# Mutating a minibinder against a cupin domain-containing protein

The target was a cupin domain-containing protein: MAQEYIKFNDTIIHQPDEFSESFASTSTNDSGRTQDGVAHNTFMFTVENFSFKATHMHPWESAQIMQMIVGQQRFKAHYFSPYYGAWRDDYFYVSQGSISAKTLELGAEDLTDLSFNMICINPL

The starting binder was: SEELDEFNQKLVSIMMKKLGEFLNSEEGKKVLDKLEKKGYKLEDVFIEFFDIFEVEKGKMGINPESDEEEIEELMEKVIKKLLKRLKKMAKQQ

Modelled complex:
Amino acid sequence: MAQEYIKFNDTIIHQPDEFSESFASTSTNDSGRTQDGVAHNTFMFTVENFSFKATHMHPWESAQIMQMIVGQQRFKAHYFSPYYGAWRDDYFYVSQGSISAKTLELGAEDLTDLSFNMICINPL
Amino acid sequence: SEELDEFNQKLVSIMMKKLGEFLNSEEGKKVLDKLEKKGYKLEDVFIEFFDIFEVEKGKMGINPESDEEEIEELMEKVIKKLLKRLKKMAKQQ
């Protein structure tokens, strides 16, 4: 069985130190109208949201990731979904303001810590 | 790092709440029905939403020091522009 790695746009990227799932939901279906079974007019959507954190990346590693997520409407990710219990592919969006890149000086190289949130475009 | 994570989670939560309120509003449901009749899918609406969100977030300078009121103001602008864009899509050939 082959080792699975997280990929962006079918490219193996520097594996994160943290890749934590959370959920964002549109659900406030009890917006004051829980009348007898009218709930079938309510749109309820939940999306996976992942916190991606990677530390001490070489400049070319962090640049590779950033060039895939900055200014892009979406990118493809190969990832493990705790919700689905499986590795899968889907499309994600990264809000550019969620991106934090912190440069650390080490000798002659500027290693980078990178973090951002990636939101699955397709609801569960 | 912990403050950034909390900010991003709050931002995503507010974003999805406001989108859901719009989609379940009378105006949202009407425009969605028209879009569905033209063959658009819900994914198309989400794509437009995220696109508008990024532009408006940048214009307003939303950052980890922004409070909930600023984020709510952002979302009001995003939803207004989304409605306009969806209505245009529903009417165009």

Every structure and outcome here reflects a computed prediction of the interface, and none was measured in a lab.

## Trial 1: L23W

L23W ranked lower than the starting design. It put a bulky indole in place of a leucine in the binder's first helix. Neither version could be placed reliably on the target, so no contact explained the drop.

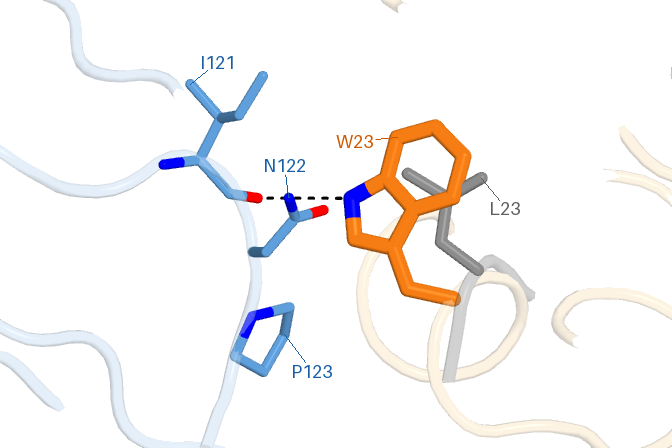
L23W near target I121, N122 and P123, with the old binder laid onto the new pose, the old side chain gray, the new one orange and target residues blue. Here and below, any dashes link polar atoms that lie close in one sampled model; some don't hold up in repeat predictions, and the text doesn't count them.

## Trial 2: N24H and E54N

Together, N24H and E54N were predicted to be harmful. The first added an imidazole ring to helix 1, and the second removed a negative charge from helix 3. The binding mode stayed uncertain, and both were dropped.

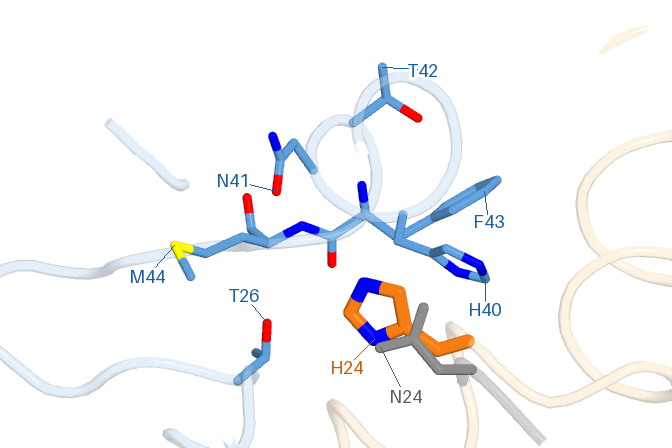
N24H with target T26 and the stretch from H40 to M44.

## Trial 3: F53H

F53H left predicted binding essentially unchanged. A smaller, more polar ring at this helix 3 position did not settle where the binder sat, and F53 stayed.

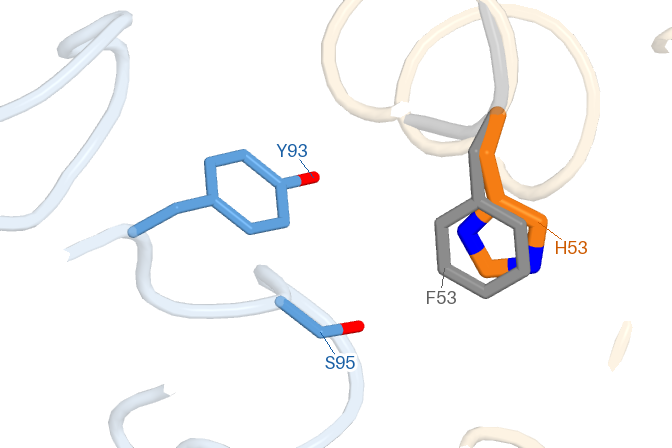
F53H beside target Y93 and S95.

## Trial 4: N24L, I47Q and F50V

Predicted affinity decreased with N24L, I47Q and F50V. The set made helix 1 more hydrophobic while taking nonpolar surface from helix 3. Without a dependable model of the complex, the loss could not be traced to any one mutation.

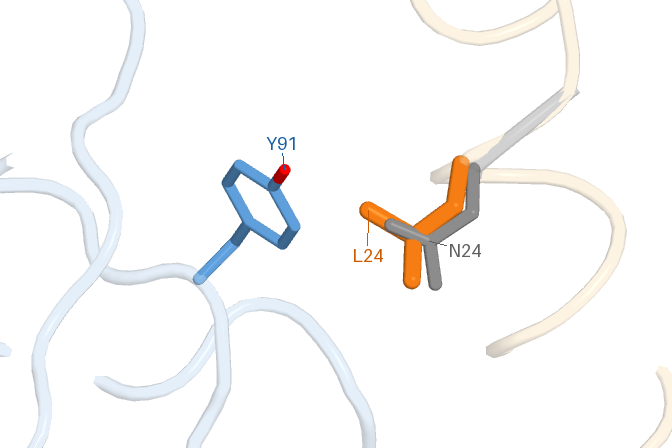
N24L and target Y91, with the old binder superposed on the new pose.

## Trial 5: M15F, N24Y and K29R

The combination of M15F, N24Y and K29R ranked below the start. It added aromatic rings to helix 1 and kept a positive charge in helix 2, but the binder still had no well-defined position on the target.

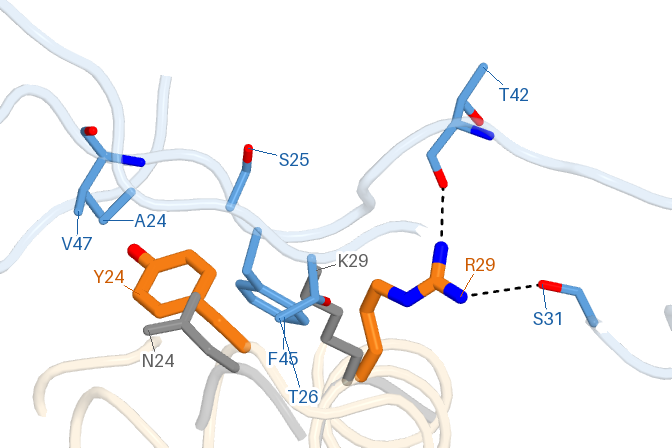
N24Y and K29R near target T26, T42, F45 and V47, with the old binder laid onto the new pose.

## Trial 6: Q9T and E54L

Q9T with E54L was expected to hurt binding. Threonine generally suits a helix less well than glutamine, and leucine replaced an acid with a hydrocarbon in helix 3. With the docking unresolved, it was unclear which change mattered.

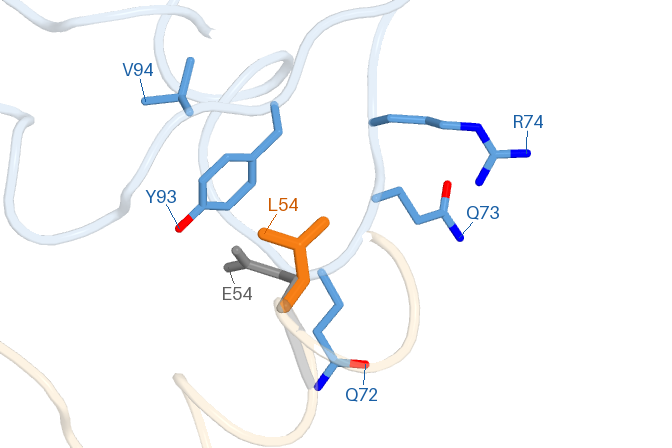
E54L near target Q72, Q73, R74 and Y93, with the old binder aligned to the new pose.

## Trial 7: E21L, F46A and I47E

With E21L, F46A and I47E, predicted binding was reduced. Helix 1 lost an acid, while helix 3 traded large hydrophobic side chains for a methyl group and a carboxylate. There were no trustworthy contacts to interpret, and the start remained the best design so far.

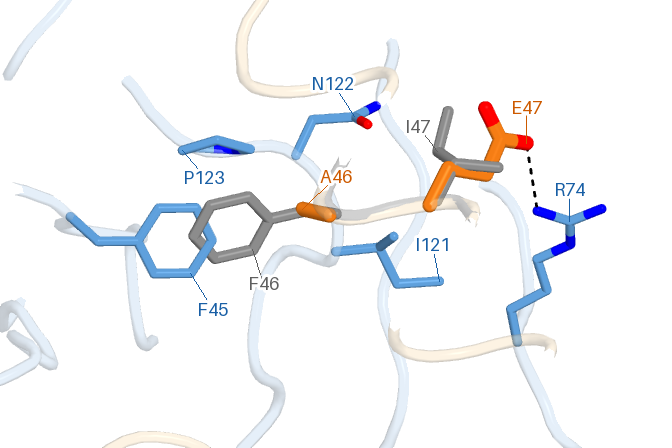
F46A and I47E near target F45, R74, I121 and P123, with the old binder overlaid on the new pose.

## Trial 8: L23M and F46L

L23M and F46L brought a large increase in predicted affinity. The binder now took up a well-defined position. Its M23, in helix 1, lay against target F43 and F45, and its L46, in helix 3, met target F45 and P123.

Both helices thus converged on a hydrophobic patch formed by target loops. Flexible methionine adapts well to aromatic rings, and leucine may have fitted beside target F45 more easily than phenylalanine did. Neither mutation was tested alone, so the credit belonged to the pair, and both were carried forward.

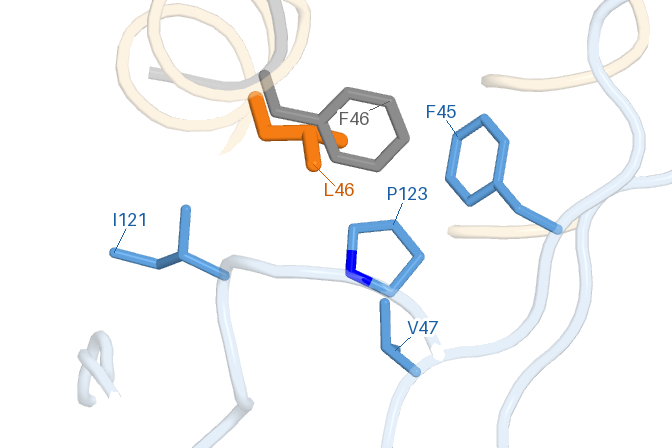
F46L among target F45, V47, I121 and P123.

## Trial 9: L42I and E54Q

Adding L42I and E54Q gave a design that ranked lower than the best so far. In helix 3, binder L42 had touched target F45 and P123, whereas I42 reached only F45. Binder E54 had hydrogen-bonded to target S95 and the backbone of Q96 and G97, while Q54 rested against target G71 and Y93 instead.

A carboxylate is a good acceptor for a loop's backbone amides, so losing those bonds was a plausible cost. Contacts also changed elsewhere, including the loss of binder F50's backbone hydrogen bond to target Y93. The pair was not kept.

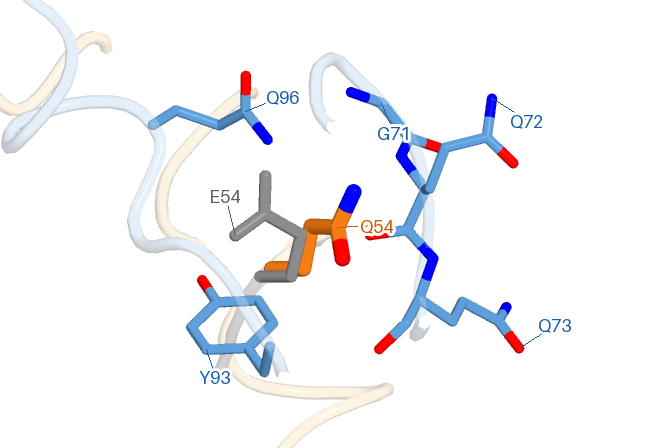
E54Q near target G71, Y93 and Q96, with the old binder laid onto the new pose.

## Trial 10: V12A and K29H

Predicted binding was sharply reduced by V12A and K29H, and the binder no longer docked in a reliable way. Its V12, in helix 1, had sat against target N49 and I119, while its K29, in helix 2, had only grazed target H40 through F43. Trimming valine to alanine may have left a gap over the target's strands, although a contribution from the histidine could not be excluded.

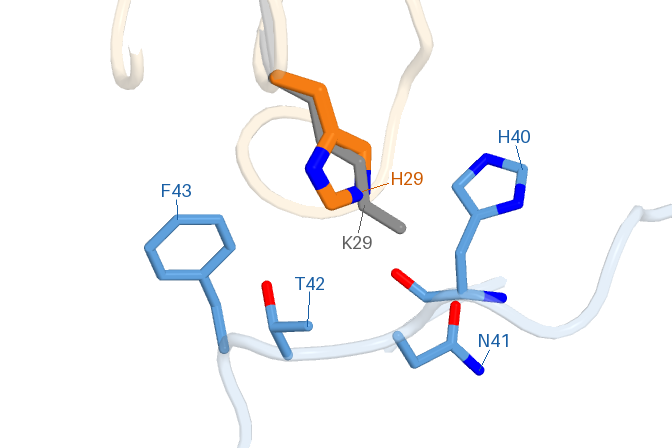
K29H beside target H40 through F43, with the variant laid onto the earlier design's pose.

## Trial 11: L32M and E43R

L32M and E43R improved predicted binding and joined the best design so far. Binder L32, in helix 2, had leaned on target F43, but M32 had no consistent partner. In helix 3, binder E43 had formed a salt bridge with target R74, whereas R43 lay against target N122.

These local changes did not explain the gain. The whole binder also shifted, bringing its L4 onto target Q96 and G97 and its F7 onto Q96, while its K17 and E21 left target S27. The new seating may have been worth more than the lost salt bridge.

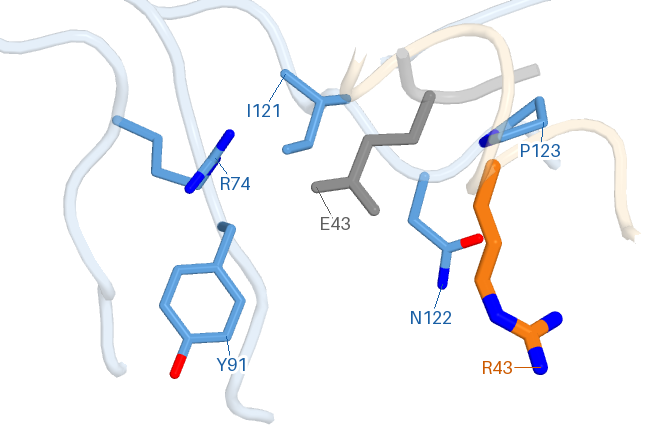
E43R with target R74, N122 and their neighbors.

## Trial 12: R43Q, I47Y and K57I

R43Q, I47Y and K57I, all in helix 3, were predicted to be harmful as a set. Binder Q43 kept the contact with target N122, and Y47 pressed on target R74 and I121, which isoleucine had only brushed. However, binder K57 had hydrogen-bonded to target Q96 and the S95 backbone, and isoleucine's side chain could do neither.

Binder L4 and F7 also lost their contacts with that loop. The added packing apparently did not make up for a looser hold there.

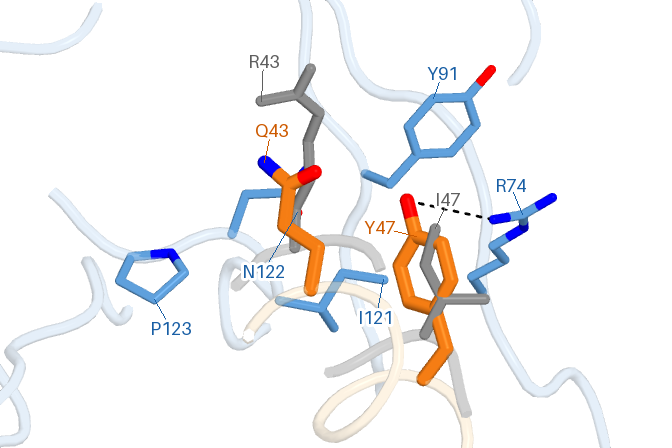
I47Y and R43Q near target R74, I121 and N122.

## Trial 13: R43P and P64L

R43P and P64L were predicted to be harmless but offered no clear gain, so neither was kept. Binder P43 still met target N122, as arginine and glutamine had, suggesting that this contact needed no particular charge. In a binder loop, L64 only skimmed target Q96, where proline had rested more fully.

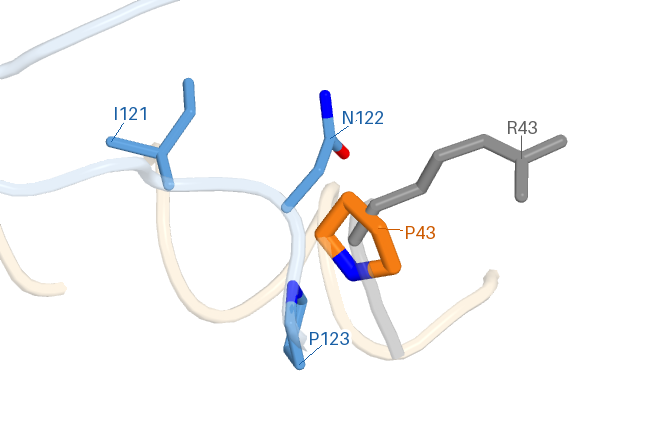
R43P beside target I121, N122 and P123.

## Trial 14: N24E and E54T

N24E together with E54T decreased predicted affinity. Binder N24 had contacted target T42 and F43 and hydrogen-bonded to the F43 backbone. E24 lay against target T28 and T42 without that bond, perhaps because a carboxylate cannot donate a hydrogen bond as an amide can.

Binder E54, which by now sat against target G71 and hydrogen-bonded to Y93, gave way to a short threonine that hardly reached target Q72 and Y93. Either loss could have accounted for the result.

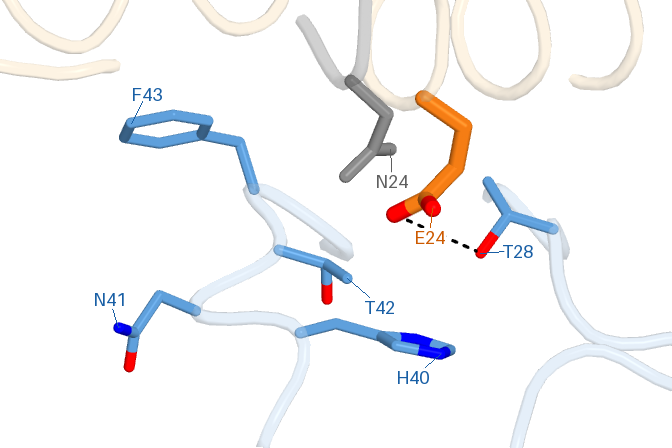
N24E with target T28, T42 and F43.

## Trial 15: M15Q

M15Q ranked about level with the best design so far and was not adopted. In helix 1, methionine had made only glancing contact with target I119, and glutamine was similarly peripheral to target Y93 and I119. Binder D5 and Q9 gained hydrogen bonds to target S115 and N49, respectively, while binder M16 came away from target T26 and V47. Such gains and losses may have cancelled out.

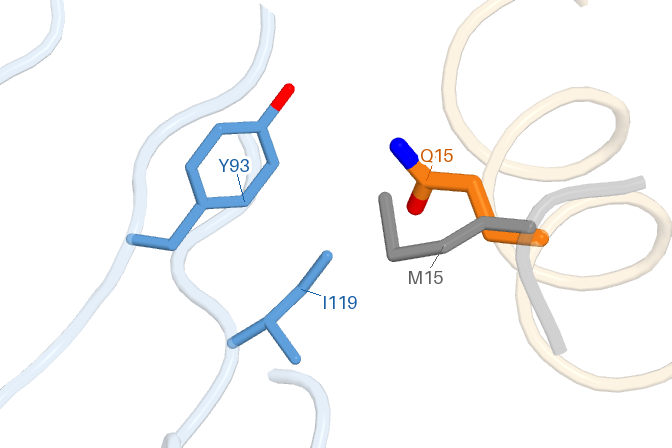
M15Q near target Y93 and I119.

## Trial 16: F7Y, D33F and K57E

F7Y, D33F and K57E were expected to help binding, and all three were carried forward. Binder Y7 preserved helix 1's ring contact with target Q96 and added a hydrogen bond to S95, a natural role for tyrosine's hydroxyl. Binder E57 exchanged lysine's bonds to target Q96 and the S95 backbone for bonds to Y93 and S95, while binder E54 lost its own bond to Y93.

Binder F33, like the aspartate before it in helix 2, had no persistent target contact. Better pairing with the target's hydroxyl groups was a reasonable explanation, but no mutation was isolated.

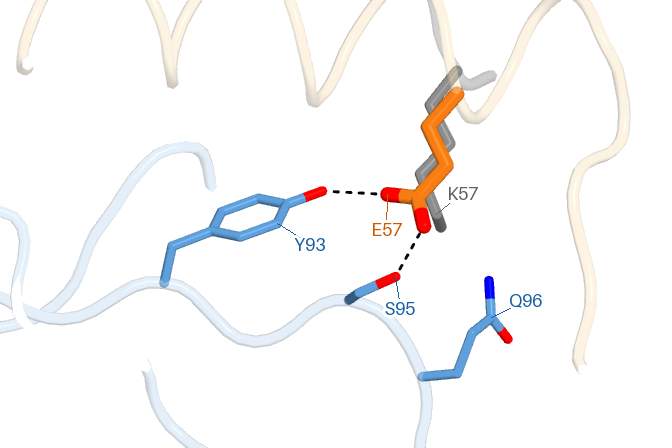
K57E with target Y93, S95 and Q96.

## Trial 17: L42I

On its own, L42I increased predicted affinity and was kept. Both leucine and isoleucine lay against target F45 and P123, and elsewhere binder F33 gained a contact with target N41. Moving the side chain's branch point may have subtly improved the fit around this patch.

The same mutation had been part of the lower-ranked pair in trial 9. That cast suspicion on E54Q, although the surrounding sequence and the pose had changed in between.

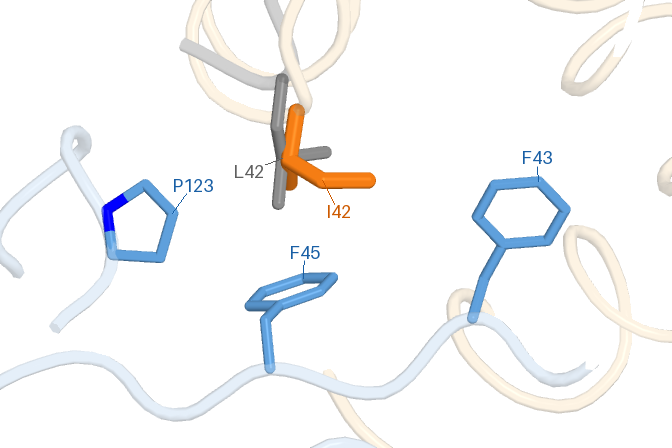
L42I with target F43, F45 and P123.

## Trial 18: D51W

D51W reduced predicted binding and was discarded. Binder D51, in helix 3, had formed a salt bridge with target R74 and a backbone hydrogen bond to Q73. Tryptophan lay against target Q72 and Q73 but made neither interaction, suggesting that a small acid suited this polar loop better than a large ring.

The effects also spread. Binder I47 gained packing against target R74 and I121, but binder Y7 lost its bond to target S95, and binder K29 and F33 lost packing against target F43 and N41, respectively.

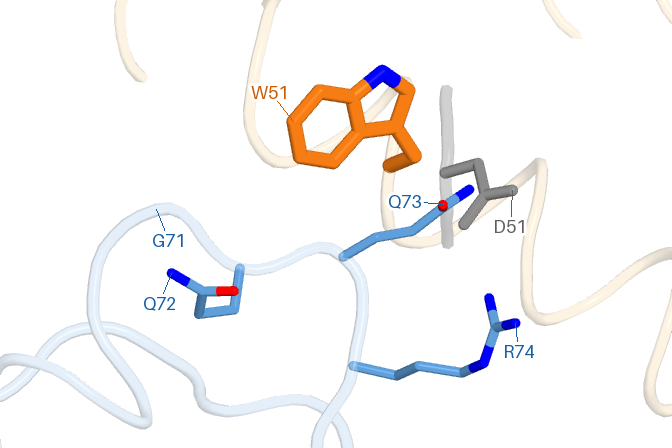
D51W beside target G71, Q72, Q73 and R74.

## The final design

The overall best design came from trial 17 and ranked far higher than the start, with a confidently predicted interface. It carried F7Y, L23M, L32M, D33F, L42I, E43R, F46L and K57E.

Its sequence was: SEELDEYNQKLVSIMMKKLGEFMNSEEGKKVMFKLEKKGYKIRDVLIEFFDIFEVEEGKMGINPESDEEEIEELMEKVIKKLLKRLKKMAKQQ

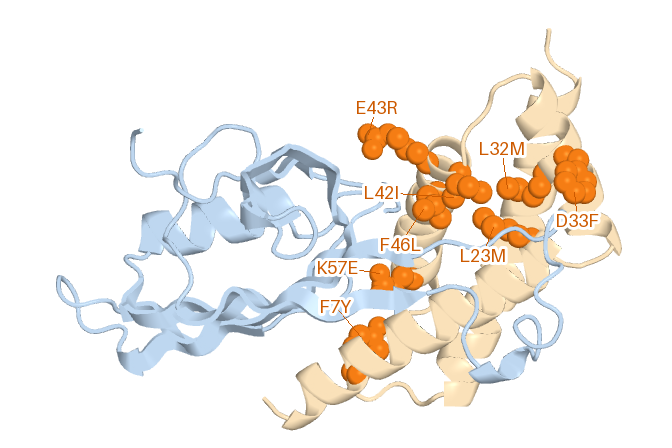
The whole final complex, with the target pale blue, the binder pale orange and side chains that differ from the start as orange spheres.

## What this target wants from a binder

The predictions favored hydrophobic coverage of target F43, F45 and P123. Binder M23 and L46 together brought the largest gain, I42 refined the design, and L19, M32 and F33 completed the patch in the final model. Along the target's strands, binder V12 met I119, binder M16 met V47, and binder F50 and F53 met Y93.

Around that patch, the models preferred specific polar partners. These were an amide at binder position 24 for the target F43 backbone, an acid at 51 for target R74, and tyrosine at 7 with glutamate at 57 for target S95 and, through the glutamate, Y93. Every variant that replaced binder E54 ranked lower, though each carried another mutation. Binder positions 15, 43 and 64 appeared more tolerant.

The predictions argued against trading the polar contacts at binder 51 or 57 for hydrophobic bulk, shrinking V12, or making position 24 acidic. Of these warnings, only the one at 51 rested on a single mutation.